The starting design was a helical minibinder of 66 residues, set against an HPt domain-containing protein from a Bacteroidota bacterium. All structures and outcomes here are computational: a prediction, not an assay, decided each verdict.

Target: MNCKEAKSTNNMKGKLYDLSQVKMFLGNDKQQLGNMISIFVSETPLMIQALNDNMQSYNLDEVRFYAHKLKSSIDLFQINGLQQDIRSLEKLAGEKNNVATIQQYVSDITNTLEVVIEEIRKEA

Starting design: EEAAAAAFRDTFGSYSFYYYVYRRIQSRYYRLLRQLRNSPDSDDESRARLARLIARFRRMLDELAA

Predicted starting complex, target first:
């Protein structure tokens, strides 16, 4: 019995992200924070689509590239549960071994990011 | 460094999140460097705290540019 459901209940330990780091970098500028969240929400789905498309095509160099780009967003918003996972994905895609494991990381990361996008939208 | 940021932007028709974020953080980073340079040498705790904050900015800028 696993409690790893994406959105079924509110038994998660609070938010999957933390805006305190972004606010620190922006100097608590509420306008800039809203702008940054808006851009993240609008553009991250395109990054997710690129990641999935390249995974389906077995273009592992491109999977590594988009994992690298997503790593910055994950770190900036402190998306807990993904910071290690995105690094593992980047490493494994670069090594080009264990495609099934790479696919599992892509699926888990993209599913979590979709949840984050829905939740962070409420902050904009 | 600027060329690296531009290359990231060009990959998907300016993935503007990274470019926008980079410029905003970079602007504050340089302001913090000036603040440290102008800070009195006698306040070691305040200067140490500022230096740690600057290091966090540098690390994030390096990550965004890579």
């Amino acid at each position: 019995m696993n409690c790893k459901e994406a959105k079924s209940t509110n038994n998660m330990k609070g938010k999957l992200y933390d805006l305190s780091q972004v606010k620190m970098f922006l100097g608590n500028d509420k306008q800039q924070l809203g702008n940054m969240i808006s851009i993240f929400v609008s553009e991250t789905p395109l990054m997710i689509q690129a990641l999935n498309d390249n995974m389906q095509s077995y273009n592992l160099d491109e999977v590594r590239f988009y994992a690298h780009k997503l790593k910055s967003s994950i770190d900036l918003f402190q998306i807990n549960g993904l910071q290690q996972d995105i690094r593992s994905l980047e490493k494994l895609a670069g090594e080009k071994n264990n495609v099934a494991t790479i696919q599992q990381y892509v699926s888990d990361i993209t599913n979590t990011l979709e949840v984050v996008i829905e939740e962070i939208r409420k902050e904009a | 460094e600027e060329a690296a940021a531009a290359a990231f932007r060009d990959t998907f028709g300016s993935y503007s999140f990274y470019y926008y974020v980079y410029r905003r953080i970079q602007s504050r980073y340089y302001r913090l460097l000036r603040q440290l340079r102008n800070s009195p040498d006698s306040d070691d705790e305040s200067r140490a705290r500022l230096a740690r904050l600057i290091a966090r900015f540098r690390r994030m800028l390096d990550e965004l540019a890579a």

The binder docked through its second and third helices. On the second, Phe17 nestled among target Met36, Ile39, Phe40, Ser73, Leu76 and Phe77, flanked by binder Tyr18 and Tyr20. Binder Ile25, Leu53, Arg56, Phe57 and Met60 covered a hydrophobic patch at target Met24 and Phe25. Each variant was made from, and compared with, the best design so far, called the working design.

Tyr20Phe + Met60Lys was expected to reduce affinity. Phe20 gave up the tyrosine's hydrogen bonds to target Gln32 and Asn35, lying against Met36 and Ile39 instead. Lys60 still touched target Phe25 but lost Leu76, perhaps because a charged side chain suits this greasy surface poorly.

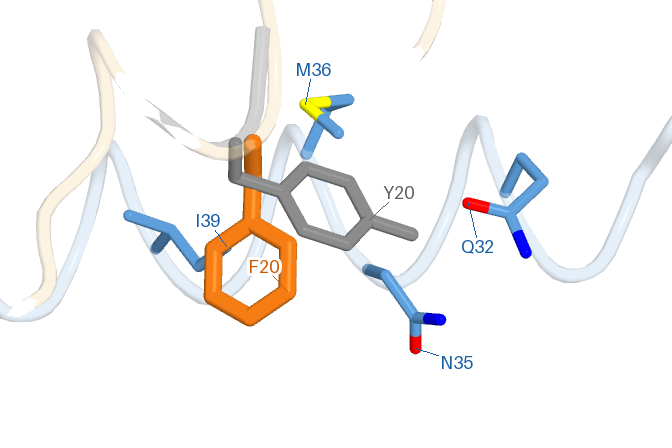
Tyr20Phe beside target Gln32, Asn35, Met36 and Ile39, with the old side chain gray, the new one orange and target residues blue. Dashes in these pictures mark polar contacts in a single prediction; only those that persist from model to model count as bonds in the text.

Phe12Tyr + Tyr18Asp + Tyr20Phe outperformed in silico and became the working design. Tyr12 found target Leu46, and Phe20 rested on Asn35, Met36 and Ile39. Where Tyr18 had packed on target Lys69 and Ser72, Asp18 formed a salt bridge with the first and a hydrogen bond with the second. The return of Phe20 suggests that Lys60 was the earlier liability.

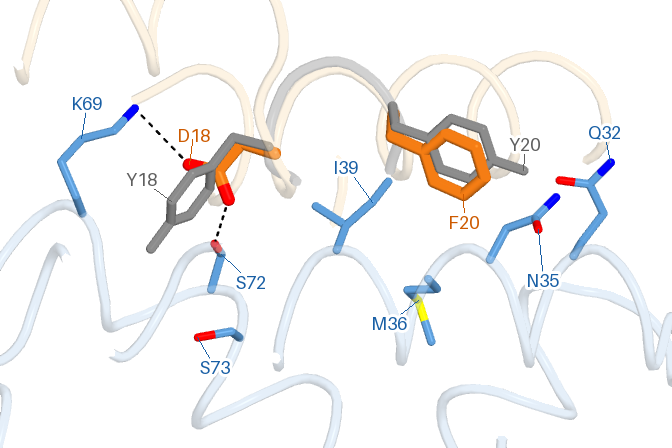
Tyr20Phe and Tyr18Asp near target Asn35, Met36, Ile39, Lys69 and Ser72.

Phe20Leu + Leu53Gln + Arg56Tyr was far less likely to bind, by the model, which could not place it reliably. The mutations removed the ring lying on target Ile39, a hydrophobic contact with Met24 and the arginine's hydrogen bond to Gln21. Any of these might have mattered.

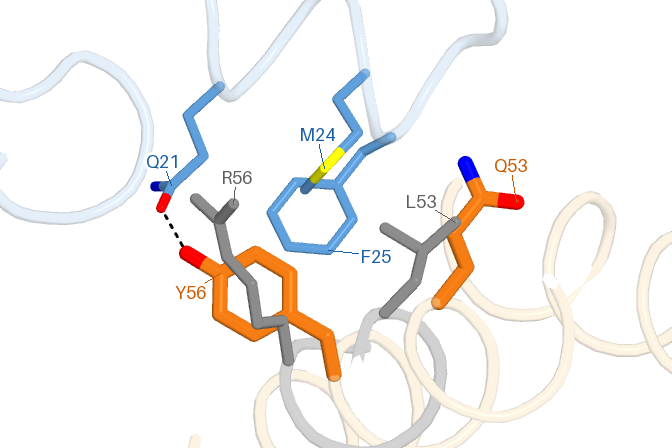
Arg56Tyr and Leu53Gln by target Gln21, Met24 and Phe25.

For Phe8Leu + Arg24Tyr + Leu64Tyr, the predicted effect was negative. Tyr24 traded a hydrogen bond to target Gln32 for one to Asp29 and reached Met36, while Tyr64 pressed more closely on Ser72. However, position 8 lost target Met47, and binder Asp18 lost its bond to Ser72. The added bulk brought no net benefit.

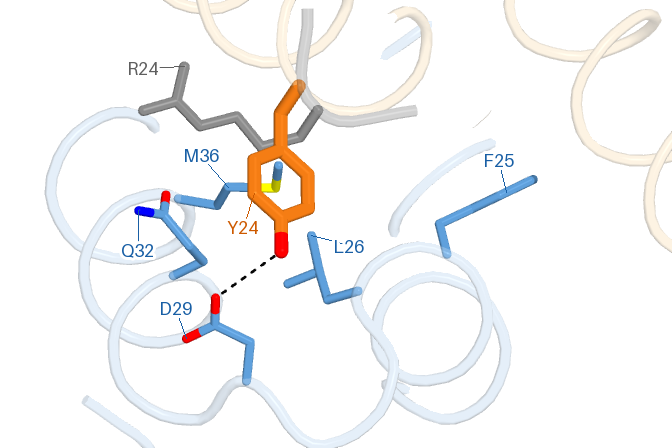
Arg24Tyr among target Leu26, Asp29, Gln32 and Met36.

Arg9Lys + Arg56Asn underperformed badly in silico, leaving no trustworthy pose. Arg9 had made no steady contact, so suspicion falls on position 56. Asparagine is probably too short to lie along target Met24 and reach Gln21 as arginine did.

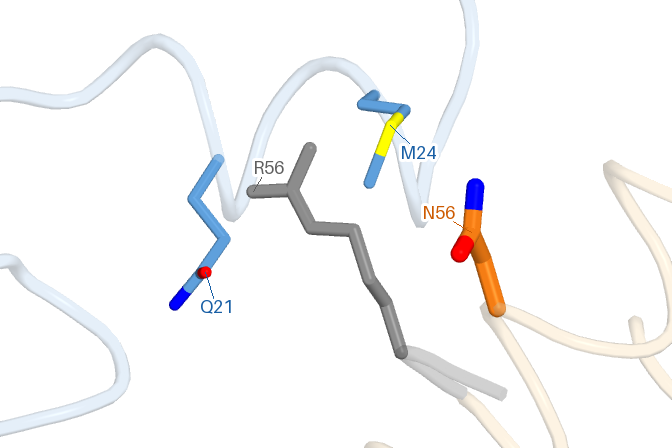
Arg56Asn next to target Gln21 and Met24.

Val21Ala + Leu64Ile was expected to enhance affinity greatly, and both mutations were kept. Ala21 retained target Met36 but lost Leu76, and Ile64 only grazed Ser72, as leucine had. These contacts do not explain the gain, though a smaller residue at 21 may have let the helix settle more comfortably.

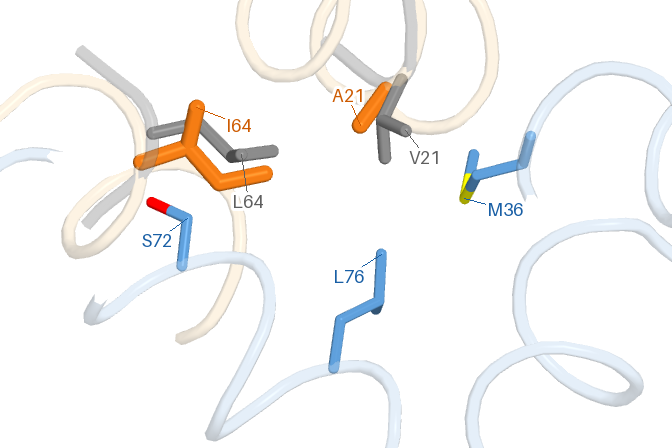
Val21Ala and Leu64Ile with target Met36, Ser72 and Leu76.

The predicted effect of Arg28His + Arg56Leu + Ala66Ser was strongly negative, and the docking became uncertain. Arg28 had been donating hydrogen bonds to the backbone of target Met24 and Phe25, Arg56 had lain on Met24, and Ala66 had bonded to His68 through its backbone. Once again, a large drop accompanied the replacement of Arg56.

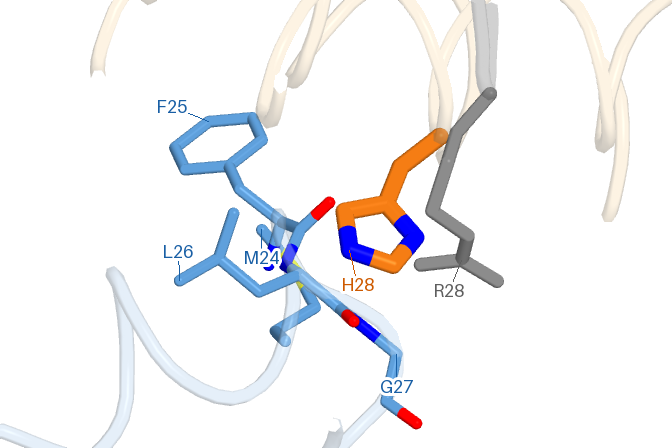
Arg28His laid onto the working design's pose, near target Met24, Phe25, Leu26 and Gly27.

Arg28His + Leu53Ile + Phe57His + Ala66Ser was more likely to bind, by the model, and became the working design. His28 preserved the arginine's bonds to the target backbone and packed on Phe25 and Gly27. His57 touched target Met24 as well as Phe25, while Ile53 and Ser66 kept their predecessors' contacts. Binder Arg56 regained its bond to target Gln21. Since His28 and Ser66 were acceptable here, Arg56Leu probably caused the previous drop.

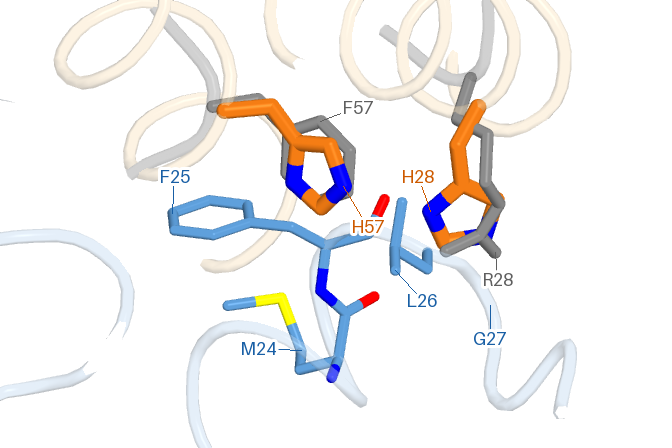
Arg28His and Phe57His around target Met24, Phe25, Leu26 and Gly27.

Thr11Phe + Phe20Gln + Ile53Phe + Ser66His was expected to reduce affinity sharply, and no dependable pose emerged. Thr11 had lacked a steady partner, and Ser66 had used its backbone. A polar glutamine over target Met36 and Ile39, or a bulky ring against Met24, could have been responsible.

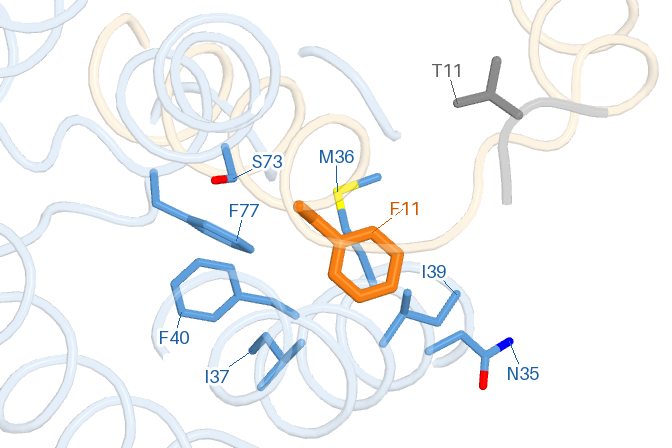
Thr11Phe laid onto the working design's pose, with target Met36, Ile39, Phe40 and Phe77.

Asp18Tyr made essentially no predicted difference and was not kept. The salt bridge to target Lys69 and the bond to Ser72 gave way to packing on Met47, Lys69 and Ser73, with hydrogen bonds to Ser73 and the Lys69 backbone. The site apparently accepted either charge pairing or a hydroxyl-bearing ring.

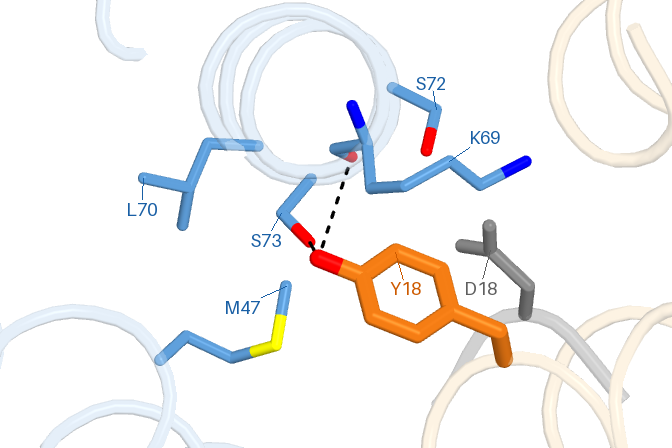
Asp18Tyr beside target Met47, Lys69, Ser72 and Ser73.

Phe20Trp + Ile25Leu + Glu63His underperformed in silico. Trp20 and Leu25 kept the same partners as before, while His63 exchanged a salt bridge with target Arg87 for a hydrogen bond to Asp75. Elsewhere, binder Phe17 lost its backbone bond to target Glu43, and binder His28 its bond to the Met24 backbone. The altered shapes may have nudged the second helix out of position.

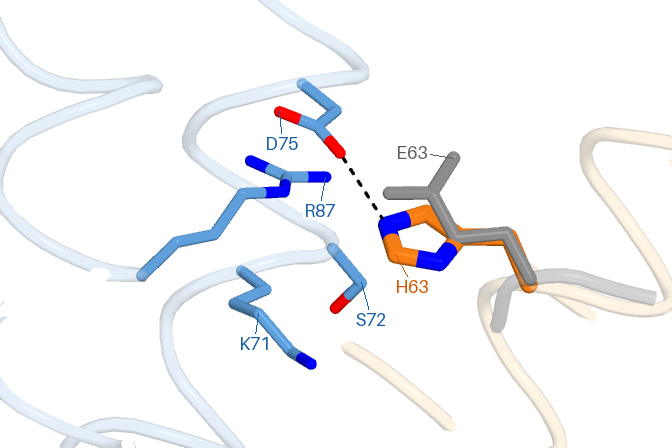
Glu63His among target Lys71, Ser72, Asp75 and Arg87.

Ile25Asp alone made the design far less likely to bind, by the model, with no convincing placement. Isoleucine had packed on target Phe25. Burying a carboxylate against that ring would cost its contact with water and probably return little.

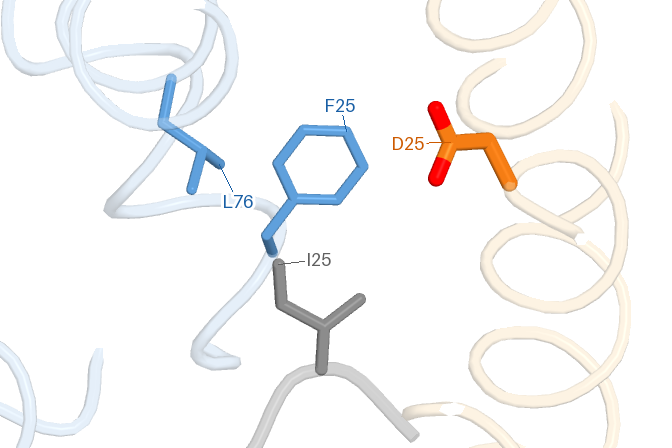
Ile25Asp laid onto the working design's pose, facing target Phe25 and Leu76.

Glu63His left predicted affinity about level and was not adopted. Glutamate had paired with target Arg87 but sat close to the like-charged Asp75. Histidine gave up the attraction and hydrogen-bonded to Asp75, seemingly an even trade. This points to Trp20 or Leu25 as the source of the earlier loss.

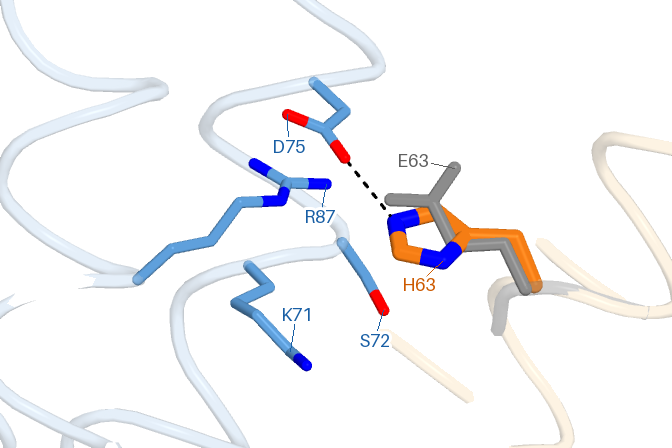
Glu63His near target Asp75 and Arg87.

With Phe17Ile + Asp18Trp + Phe20Glu, the predicted effect was negative. Ile17 stayed in the pocket but no longer reached target Ser73 or Leu76. Trp18 replaced the salt bridge with packing on target Met47 and Lys69 and a backbone hydrogen bond, and Glu20 touched only Ile39. Thinner coverage of the hydrophobic surface is a plausible cause.

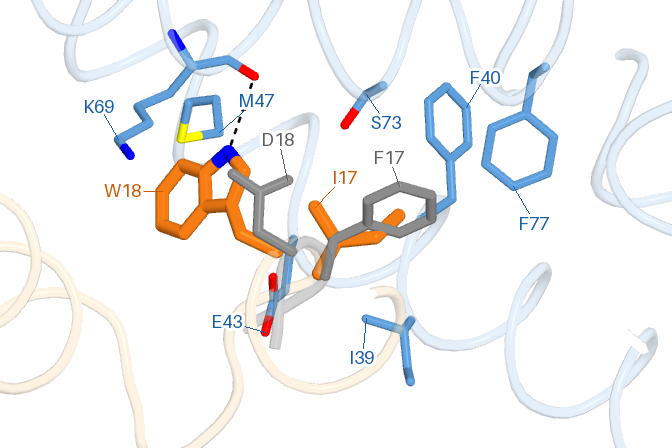
Phe17Ile and Asp18Trp with target Ile39, Phe40, Met47, Lys69, Ser73 and Phe77.

Phe17His was expected to reduce affinity severely, and the model found no reliable way to dock it. The phenyl ring had filled the pocket lined by target Met36, Ile39, Phe40, Leu76 and Phe77. Histidine is also aromatic, but its polar nitrogens would probably lack partners there.

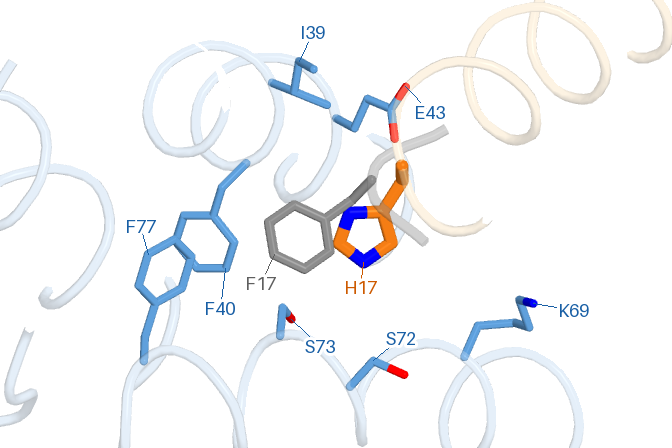
Phe17His laid onto the working design's pose, amid target Ile39, Phe40, Ser73 and Phe77.

Tyr15His + Arg24Val + His57Phe was less likely to bind, by the model. Position 15 remained peripheral, Val24 still touched target Leu26 and Gln32, and Phe57 still covered Met24 and Phe25. The damage may have been indirect: binder His28 lost its bonds to the backbone of target Met24 and Phe25, gaining one to Leu26, and binder Ala21 left target Met36.

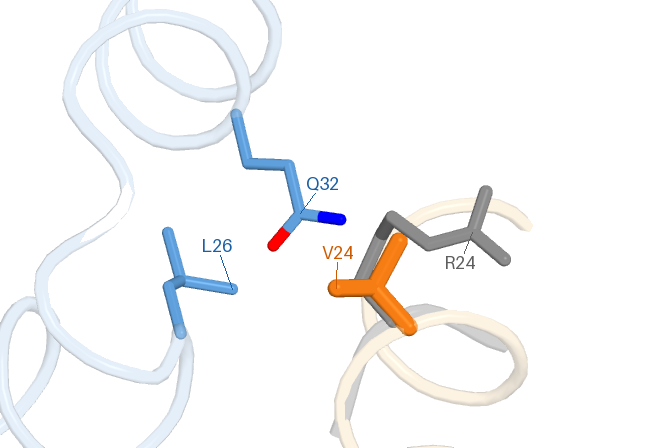
Arg24Val against target Leu26 and Gln32.

Phe8Leu by itself outperformed in silico and was carried forward. In this background, neither side chain held a steady target contact. Binder Thr11, however, now met target Phe65, and Asp18 packed on Lys69, though it also drew near the like-charged Glu43. The smaller residue may have let the first helix shift. Its earlier appearance in a weaker variant shows how companions or background can hide a useful mutation.

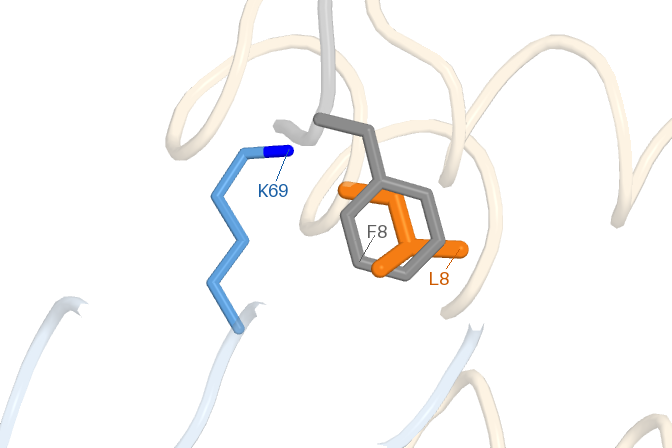
Phe8Leu, with target Lys69.

Tyr15Thr + Ile53Leu + Met60Ala + Ile64Leu was expected to reduce affinity. Thr15 barely brushed the target, Leu53 sat closer to Met24, and Leu64 reached Ser72 and Leu76. Ala60, though, lost target Leu76, as Lys60 had, suggesting that methionine's long nonpolar chain was useful for spanning Phe25 and Leu76.

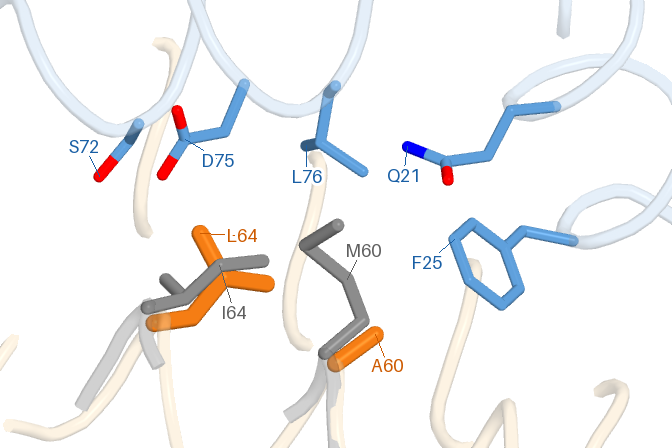
Met60Ala and Ile64Leu by target Phe25, Ser72 and Leu76.

Phe17Ile + Ala21Tyr + Ile25Lys underperformed by a wide margin in silico, and its pose could not be trusted. Ile17 had previously allowed docking. The likelier causes were therefore a large ring where alanine had met target Met36, and a charge where isoleucine had met Phe25 and Leu76.

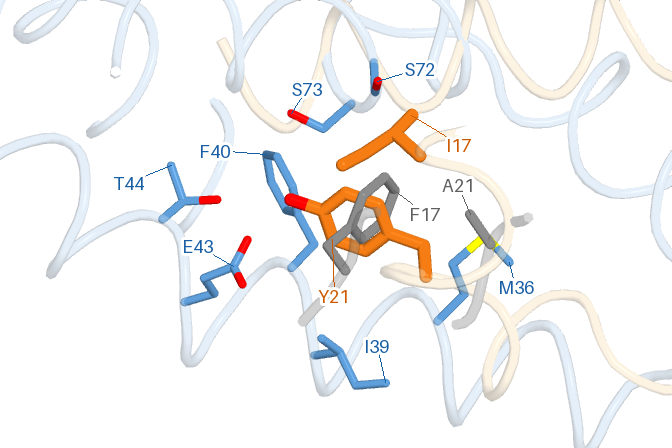
Phe17Ile and Ala21Tyr laid onto the working design's pose, near target Met36, Ile39, Phe40 and Ser73.

The best design overall carried Phe8Leu + Phe12Tyr + Tyr18Asp + Tyr20Phe + Val21Ala + Arg28His + Leu53Ile + Phe57His + Leu64Ile + Ala66Ser. It far outperformed the start in silico, and its interface was predicted with confidence.

Final design: EEAAAAALRDTYGSYSFDYFAYRRIQSHYYRLLRQLRNSPDSDDESRARLARIIARHRRMLDEIAS

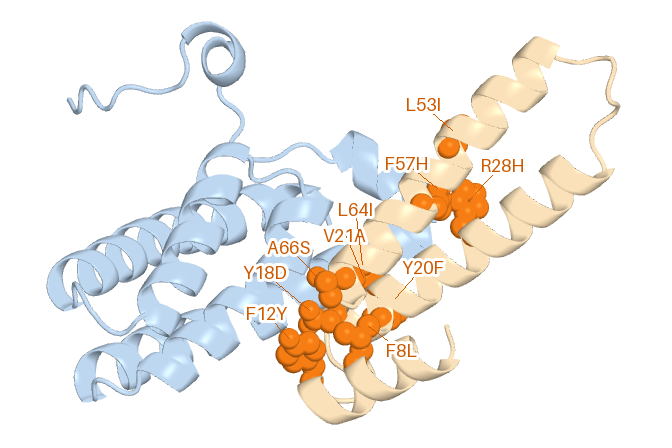
The final complex, with the target pale blue, the binder pale orange and side chains that differ from the start as orange spheres.

For this target, the predictions favored nonpolar cover of two surfaces. The pocket around target Met36, Ile39, Phe40 and Phe77 was best served by binder Phe17, with Phe20 at its rim and, probably, a small residue at 21. The patch at target Met24, Phe25 and Leu76 favored binder Ile25 and Met60, bordered by His57 and by a hydrogen-bond donor at 28 facing the target backbone. Binder Arg56, lying along target Met24, also appeared important: every replacement came with a large predicted loss, although none was tested alone.

The polar edges were more forgiving, accepting Asp or Tyr at binder position 18 and Glu or His at 63, while leucine was preferred to phenylalanine at 8. The clearest things to avoid, by the model, were a polar ring at 17 and a charge at 25. Less certain, because other mutations came with them, were the warnings against bulk at 21, a short or charged residue at 60, and replacing Phe20.